Shaping a minibinder for a DUF1642 protein

The target is a DUF1642 domain-containing protein from Companilactobacillus.

Target sequence: MDDVRILKGWTKEERKELEEAKDTENLGDFLHAITEYRYKVTHYQYVWDKYDAAKTQDQFSIIQDIVDFYTDKAKFPEPKKYYVHFIKGDEYSYLNINSEGGAELGTKFGFGHWKTKFTRDEVVAIDPRLVVFMEEVKDDE

The starting minibinder, 68 residues long: QSRRMLEWVVRVFSSAFKFFVRAGDAETLEKADAAVASIVEELAANTGDPIYISAKRLLDSIRRVRAQ

Backbone model:
């Protein structure tokens, strides 16, 4: 059983805290920080609130998710990726962005340091007018 | 909005205009109109801006084709 479990039911803010904690805290210290009733105001407030608000059976699941995340047995879902494709039927009309922010048209494959796959948030950050040109990256791409 | 991105968007649609007009793709023309019109409106306070001039010319061309 080599597959990594996909965590569900974690908000953006909760994921950020768990990711930060894995980089900076050992598991025991993190679990203590988010389960200790006396820490109503803590650095990991979103996960603390998640745990505190949950029913007992769901608290077990939250702890299991944290343990599995720390031990690489679970991960968060990958954000969906999109091409930005300006002209339907033109395979050379995909947005290519380099690491310096330069933009060119090209194929969806990108060469060298050219990026062609973006999350929706990345597309919006470039320019919201591009959203209407988004084309889903297929799972096998 | 990054000025480089505005210039790049105008360049892309200007270079592709001939192709999607020839193909008769109304959906692409509609998307191009919306995107270029947004740029024209954003820059309307400075009609001497080369990006505005290029965007306005392109928008007029798109709208001429769409009116046919």
């Amino acid at each position: 059983m080599d597959d990594v479990r996909i965590l569900k039911g974690w908000t953006k803010e909760e994921r950020k805290e768990l990711e930060e904690a894995k980089d900076t805290e050992n598991l025991g210290d993190f679990l203590h920080a988010i389960t200790e009733y006396r820490y109503k105001v803590t650095h990991y407030q979103y996960v603390w609130d998640k745990y505190d608000a949950a029913k007992t059976q769901d608290q077990f699941s939250i702890i299991q998710d944290i343990v599995d995340f720390y031990t690489d047995k679970a991960k968060f879902p990958e954000p969906k990726k999109y091409y930005v494709h300006f002209i339907k039927g033109d395979e050379y009309s995909y947005l290519n962005i380099n690491s310096e922010g330069g933009a060119e048209l090209g194929t969806k494959f990108g060469f060298g340091h050219w990026k062609t796959k973006f999350t929706r948030d990345e597309v919006v950050a470039i320019d919201p007018r591009l959203v209407v040109f988004m084309e889903e990256v297929k799972d096998d791409e | 909005q990054s000025r480089r991105m505005l210039e790049w968007v105008v360049r892309v649609f200007s270079s592709a205009f001939k192709f999607f007009v020839r193909a008769g793709d109304a959906e692409t023309l509609e998307k191009a109109d919306a995107a270029v019109a947004s740029i024209v409106e954003e820059l309307a306070a400075n009609t001497g801006d080369p990006i505005y001039i290029s965007a306005k010319r392109l928008l007029d061309s798109i709208r001429r084709v769409r009116a046919q």

The site on the target spans helices, strands and loops. It includes the nonpolar side chains of F86, I87, L95, I126, V132 and F133, a strand running from G101 to L105, and the positively charged R129.

The binder meets it with two helices. Helix 1 lies against the strand and much of the nonpolar surface, while helix 2 faces the target's R129, V132 and F133. Each design below adds one mutation to the incumbent, meaning the best design so far. However plausible they look, all structures and binding effects here are computed, not measured.

1. F19G removes a helix 1 phenylalanine that has no consistent contact with the target. The predicted binding call is a gain, and this design becomes the incumbent. The glycine only grazes the target's I87, while the binder's W8 shifts from the target's L95 to G101. Losing the ring may let the helix settle differently, though the contacts offer no clear explanation.

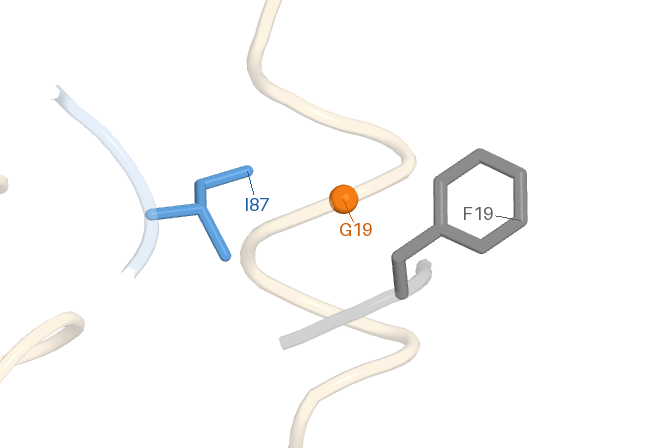
F19G beside the target's I87, with the old side chain in gray, the new residue in orange and target residues in blue. Only one of the repeated predictions is pictured each time, with dashes for its possible hydrogen bonds; the discussion ignores those that don't recur across predictions.

2. S38Q lengthens a helix 2 serine that rests against the target's R129 and hydrogen bonds to it. Due to this mutation, the modelled interaction is severely undermined, and the incumbent stays. The binder can no longer be placed reliably on the target. Glutamine can also form hydrogen bonds, so its extra length is the likelier problem.

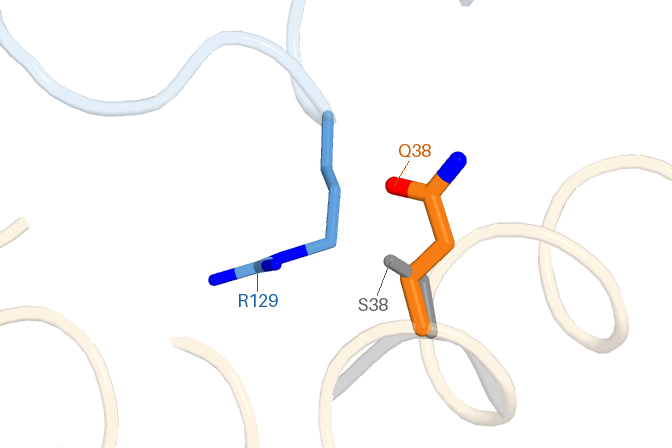
S38Q with the target's R129.

3. K31Y puts an aromatic ring in place of a helix 2 lysine that lies against the target's V132 and F133. Predicted binding, given K31Y, drops sharply, so the lysine is kept. No convincing arrangement of the complex emerges. A flexible chain may fit this nonpolar patch in a way that a broad, rigid ring cannot.

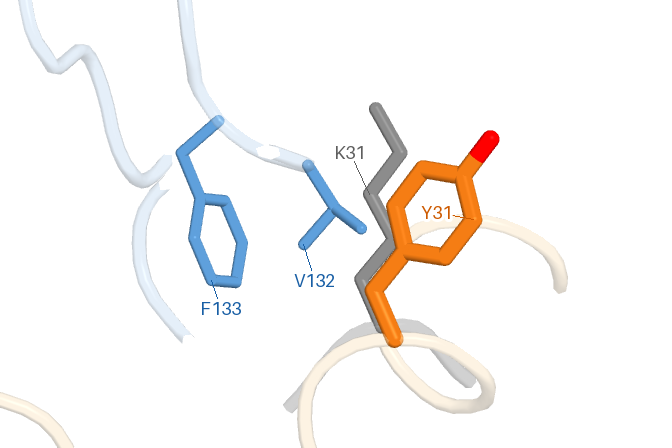
K31Y with the target's V132 and F133.

4. S38M swaps the serine that hydrogen bonds to the target's R129 for a long, nonpolar methionine. The computed verdict on binding is a large loss, and the incumbent holds. The binder's position becomes uncertain. As with glutamine, a long side chain probably crowds the arginine, and this one also gives up a polar partner for it.

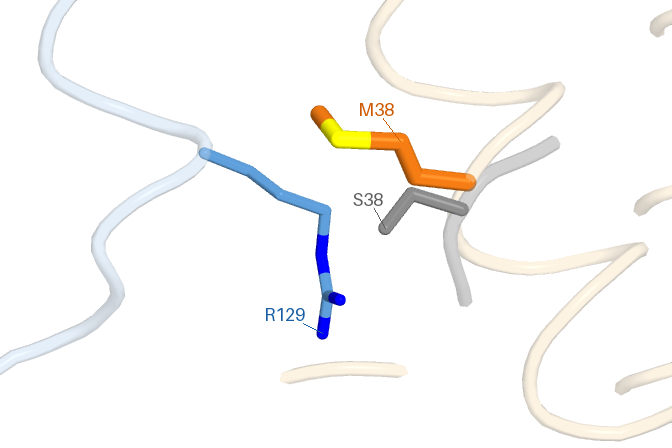
S38M with the target's R129.

5. M5E places a negative charge on helix 1, where methionine leans on the target's I126. With this mutation, the predicted interaction is weakened, and the design is set aside. The glutamate only brushes the target's A125 and I126. Elsewhere, the binder's W8 leaves the target's G101 for I97 and I126, and the binder's K31 sits near the like-charged K88 of the target. Lost nonpolar packing at position 5 is a plausible cause.

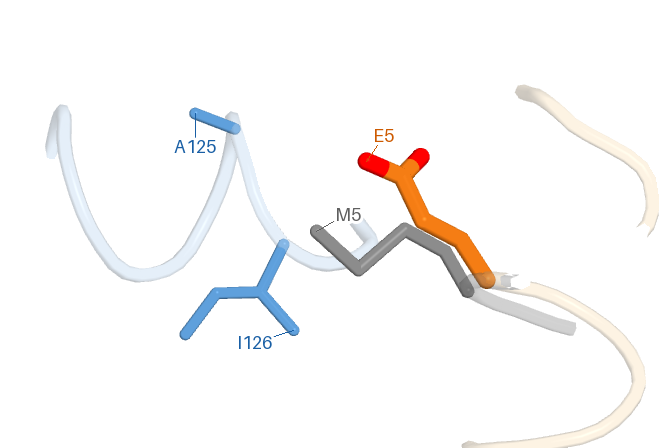
M5E with the target's A125 and I126.

6. F20A trims a helix 1 phenylalanine that sits against the target's I87. Binding to the target is predicted to rise, and the new incumbent carries F19G and F20A. Alanine hardly reaches I87, but the binder's D25 now does, and its A16 meets the target's F86. The binder's V12 moves from the target's L105 to A103, whose backbone loses a hydrogen bond from the binder's R11. The ring may have been holding its neighbors away from the surface.

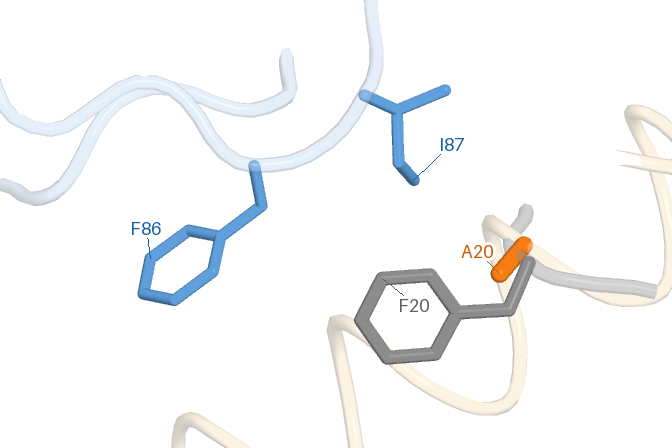
F20A with the target's F86 and I87.

7. M5W replaces the methionine touching the target's I126 with the much bulkier tryptophan. The predicted result is a heavy loss of binding, so methionine stays. There is no dependable bound structure to inspect. Taken with M5E, this suggests that the position needs a side chain that is both nonpolar and slim.

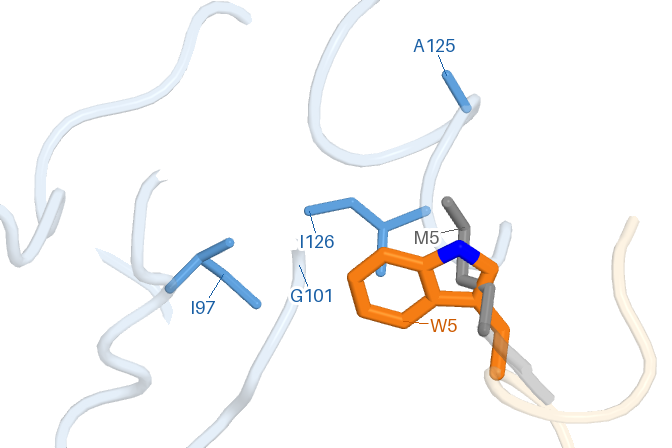
M5W with the target's I97, G101, A125 and I126.

8. L6Y changes a helix 1 leucine that only skims the target's D127 and R129. Due to L6Y, the computed interaction is badly undermined, and the incumbent is unchanged. Tyrosine makes just a glancing contact with R129. The binder's W8 trades the target's G101 for I126, and its V12 comes off the target's A103. The ring may nudge the helix out of place, but these small shifts do not readily explain so large a loss.

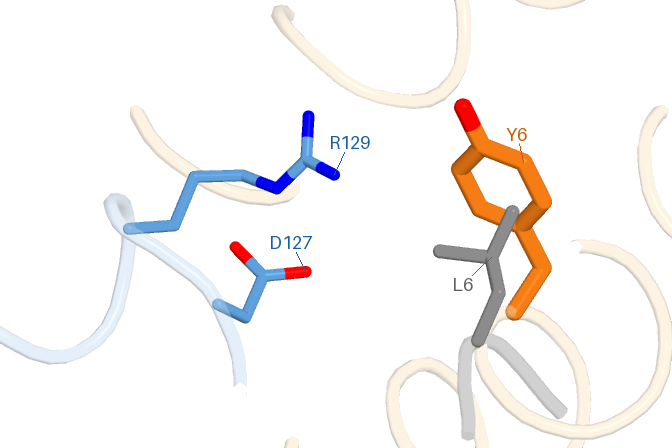
L6Y with the target's D127 and R129.

9. A35P introduces proline into helix 2, where alanine nestles against the target's R129. Modelled binding drops, and the mutation is not kept. Proline still contacts the arginine, but the binder's K31 loses its packing against the target's V132. Because proline lacks the backbone NH that a helix uses for hydrogen bonding, a local distortion seems likely.

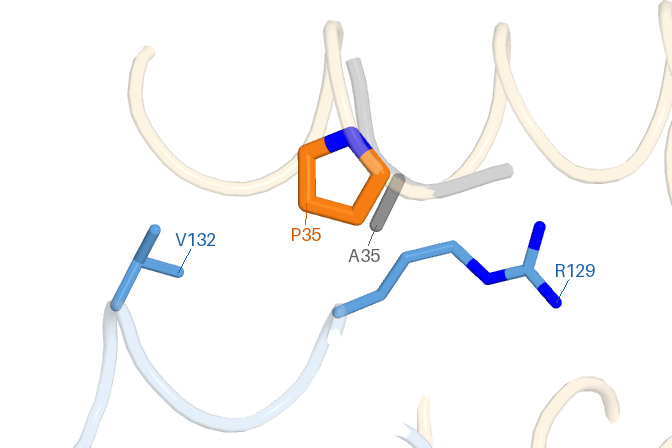
A35P with the target's R129 and V132.

10. W8Q substitutes glutamine for the helix 1 tryptophan lying over the target's G101 and G102. The binding prediction is a gain, and W8Q joins F19G and F20A in the incumbent. The binder's Q8 and R11 both hydrogen bond to the backbone of the target's A103. Its R4 also bonds to the backbone of the target's E100, and its M5 reaches the target's G101. This glycine-rich stretch offers mostly backbone, which probably suits a slender polar side chain better than a large ring.

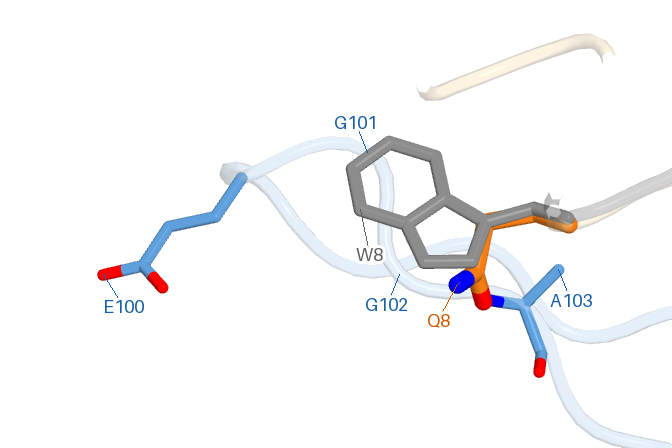
W8Q with the target's E100, G101, G102 and A103.

11. A35D puts an aspartate where the binder's alanine meets the target's R129. With this change, the predicted interaction is greatly weakened, so alanine remains. The complex has no well-defined arrangement. Opposite charges might be expected to attract here, but there may be too little room for a carboxylate, and aspartate, like proline, favors helices less than alanine does.

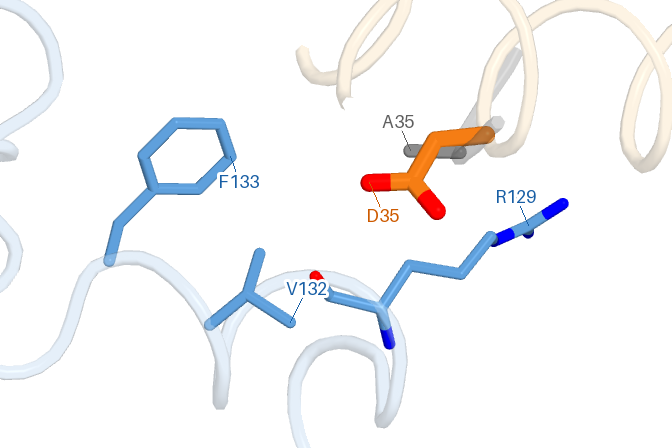
A35D with the target's R129, V132 and F133.

12. D25S removes the charge from a binder loop residue that rests on the target's I87. Expected binding, given D25S, stays about level, and the incumbent keeps its aspartate. Serine scarcely contacts I87, while the binder's T28 now presses against it. One contact may simply be standing in for the other.

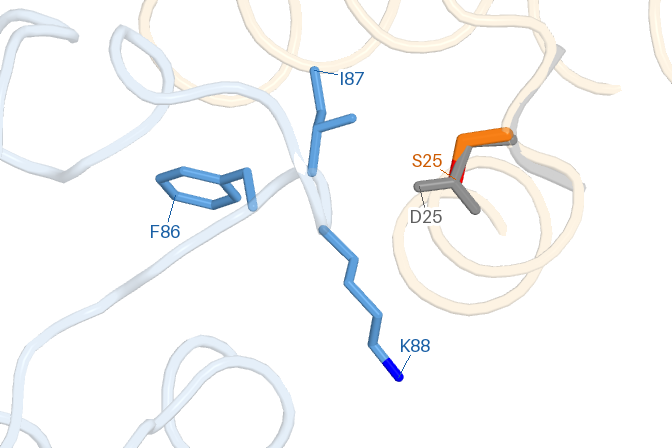
D25S with the target's F86, I87 and K88.

13. Q1Y replaces the binder's first residue, which hydrogen bonds to the target's D127 and to the backbone of I126. The computed binding call is essentially no change, so the incumbent stands. Tyrosine gives up both bonds and lies against the target's P128. The new packing may compensate, or bonds at an exposed chain end may be worth little.

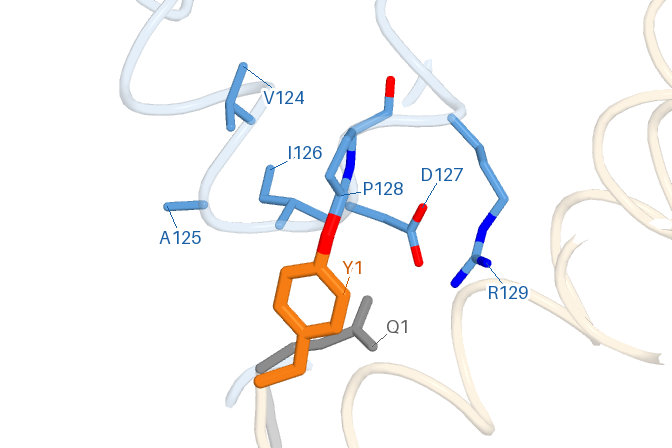
Q1Y with the target's residues V124 through R129.

14. K31M takes the charge off the lysine that lies along the target's V132 and F133 and, in the incumbent, hydrogen bonds to the V132 backbone. The modelled interaction is largely undisturbed, and the mutation is not carried forward. Methionine keeps the packing without the hydrogen bond. Set beside K31Y, this suggests that a flexible, unbranched chain matters more here than charge.

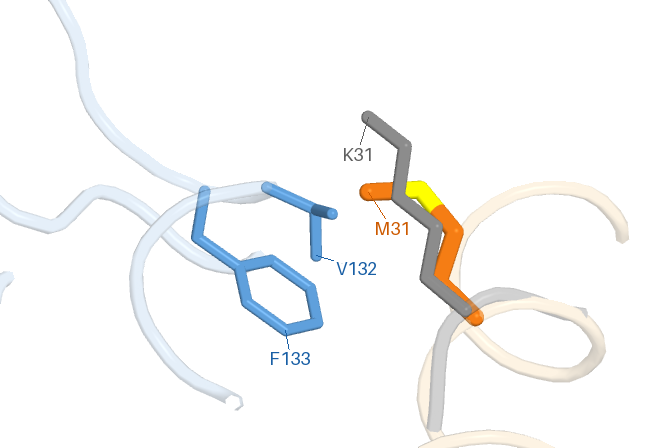
K31M with the target's V132 and F133.

15. S38D makes an acid of the serine that touches and hydrogen bonds to the target's R129. Predicted binding stays roughly level, and serine is retained. Aspartate remains against the arginine and forms a salt bridge with it. Compared with glutamine and methionine, a short polar side chain appears to fit, though the charge brings no evident benefit.

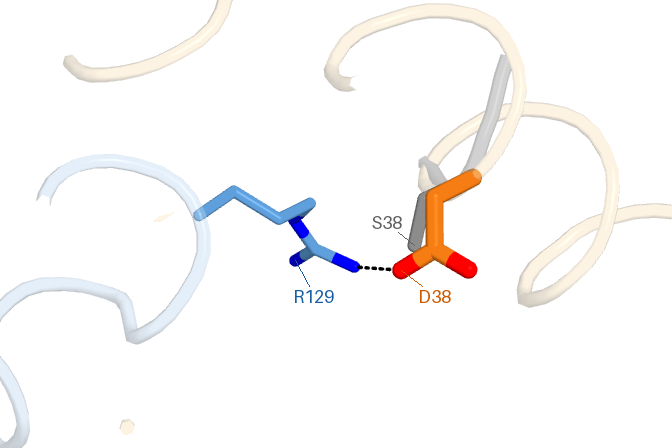
S38D with the target's R129.

16. R11Y replaces a helix 1 arginine that hydrogen bonds to the backbone of the target's A103 and forms a salt bridge with E104. The call on predicted binding is no real change, and the incumbent stays. Tyrosine only grazes those two residues, while the binder's Q8 gains contact with the target's G102. The arginine's polar contacts may add little, perhaps because water competes for them.

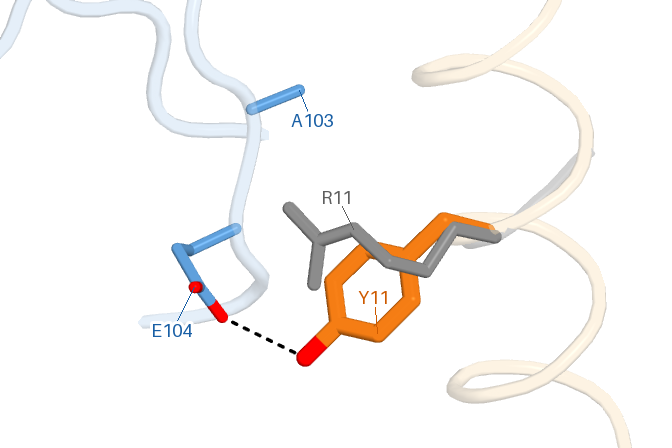
R11Y with the target's A103 and E104.

The best design overall is design 10, which carries F19G, F20A and W8Q. It is predicted to bind far better than the start, and its interface is modelled with confidence.

Final sequence: QSRRMLEQVVRVFSSAFKGAVRAGDAETLEKADAAVASIVEELAANTGDPIYISAKRLLDSIRRVRAQ

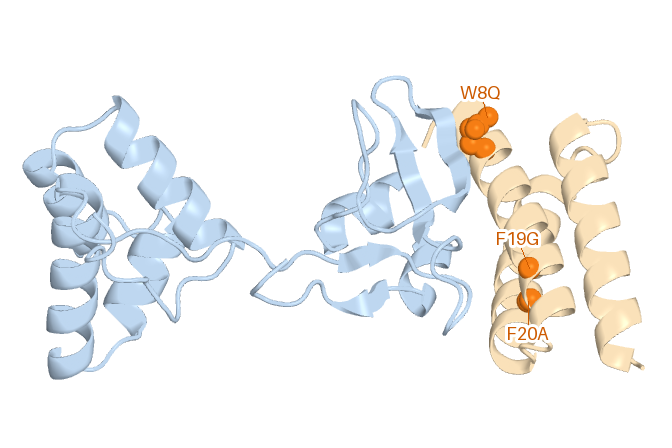
The whole final complex, with the target in pale blue, the binder in pale orange and the side chains that differ from the start as orange spheres.

So what does this target want? The predictions favor a nonpolar face on helix 1, with a slim side chain like M5 against the target's I126, and the binder's V12, F13 and A16 gathered around the target's F86. Those last three are not mutated here, so their role rests on modelled contacts alone. The predictions also prefer glutamine to tryptophan at binder position 8, where it bonds to the target's strand backbone, and small residues at positions 19 and 20, near the target's I87.

On helix 2, they favor a flexible lysine or methionine at position 31, across the target's V132 and F133. Around the target's R129, they favor alanine at binder position 35 and a short polar serine or aspartate at 38, with the binder's untested I39 and E42 supplying packing and a salt bridge. They argue against large rings at binder positions 5, 6 and 31, an acid at 5 or 35, proline at 35, and long side chains at 38.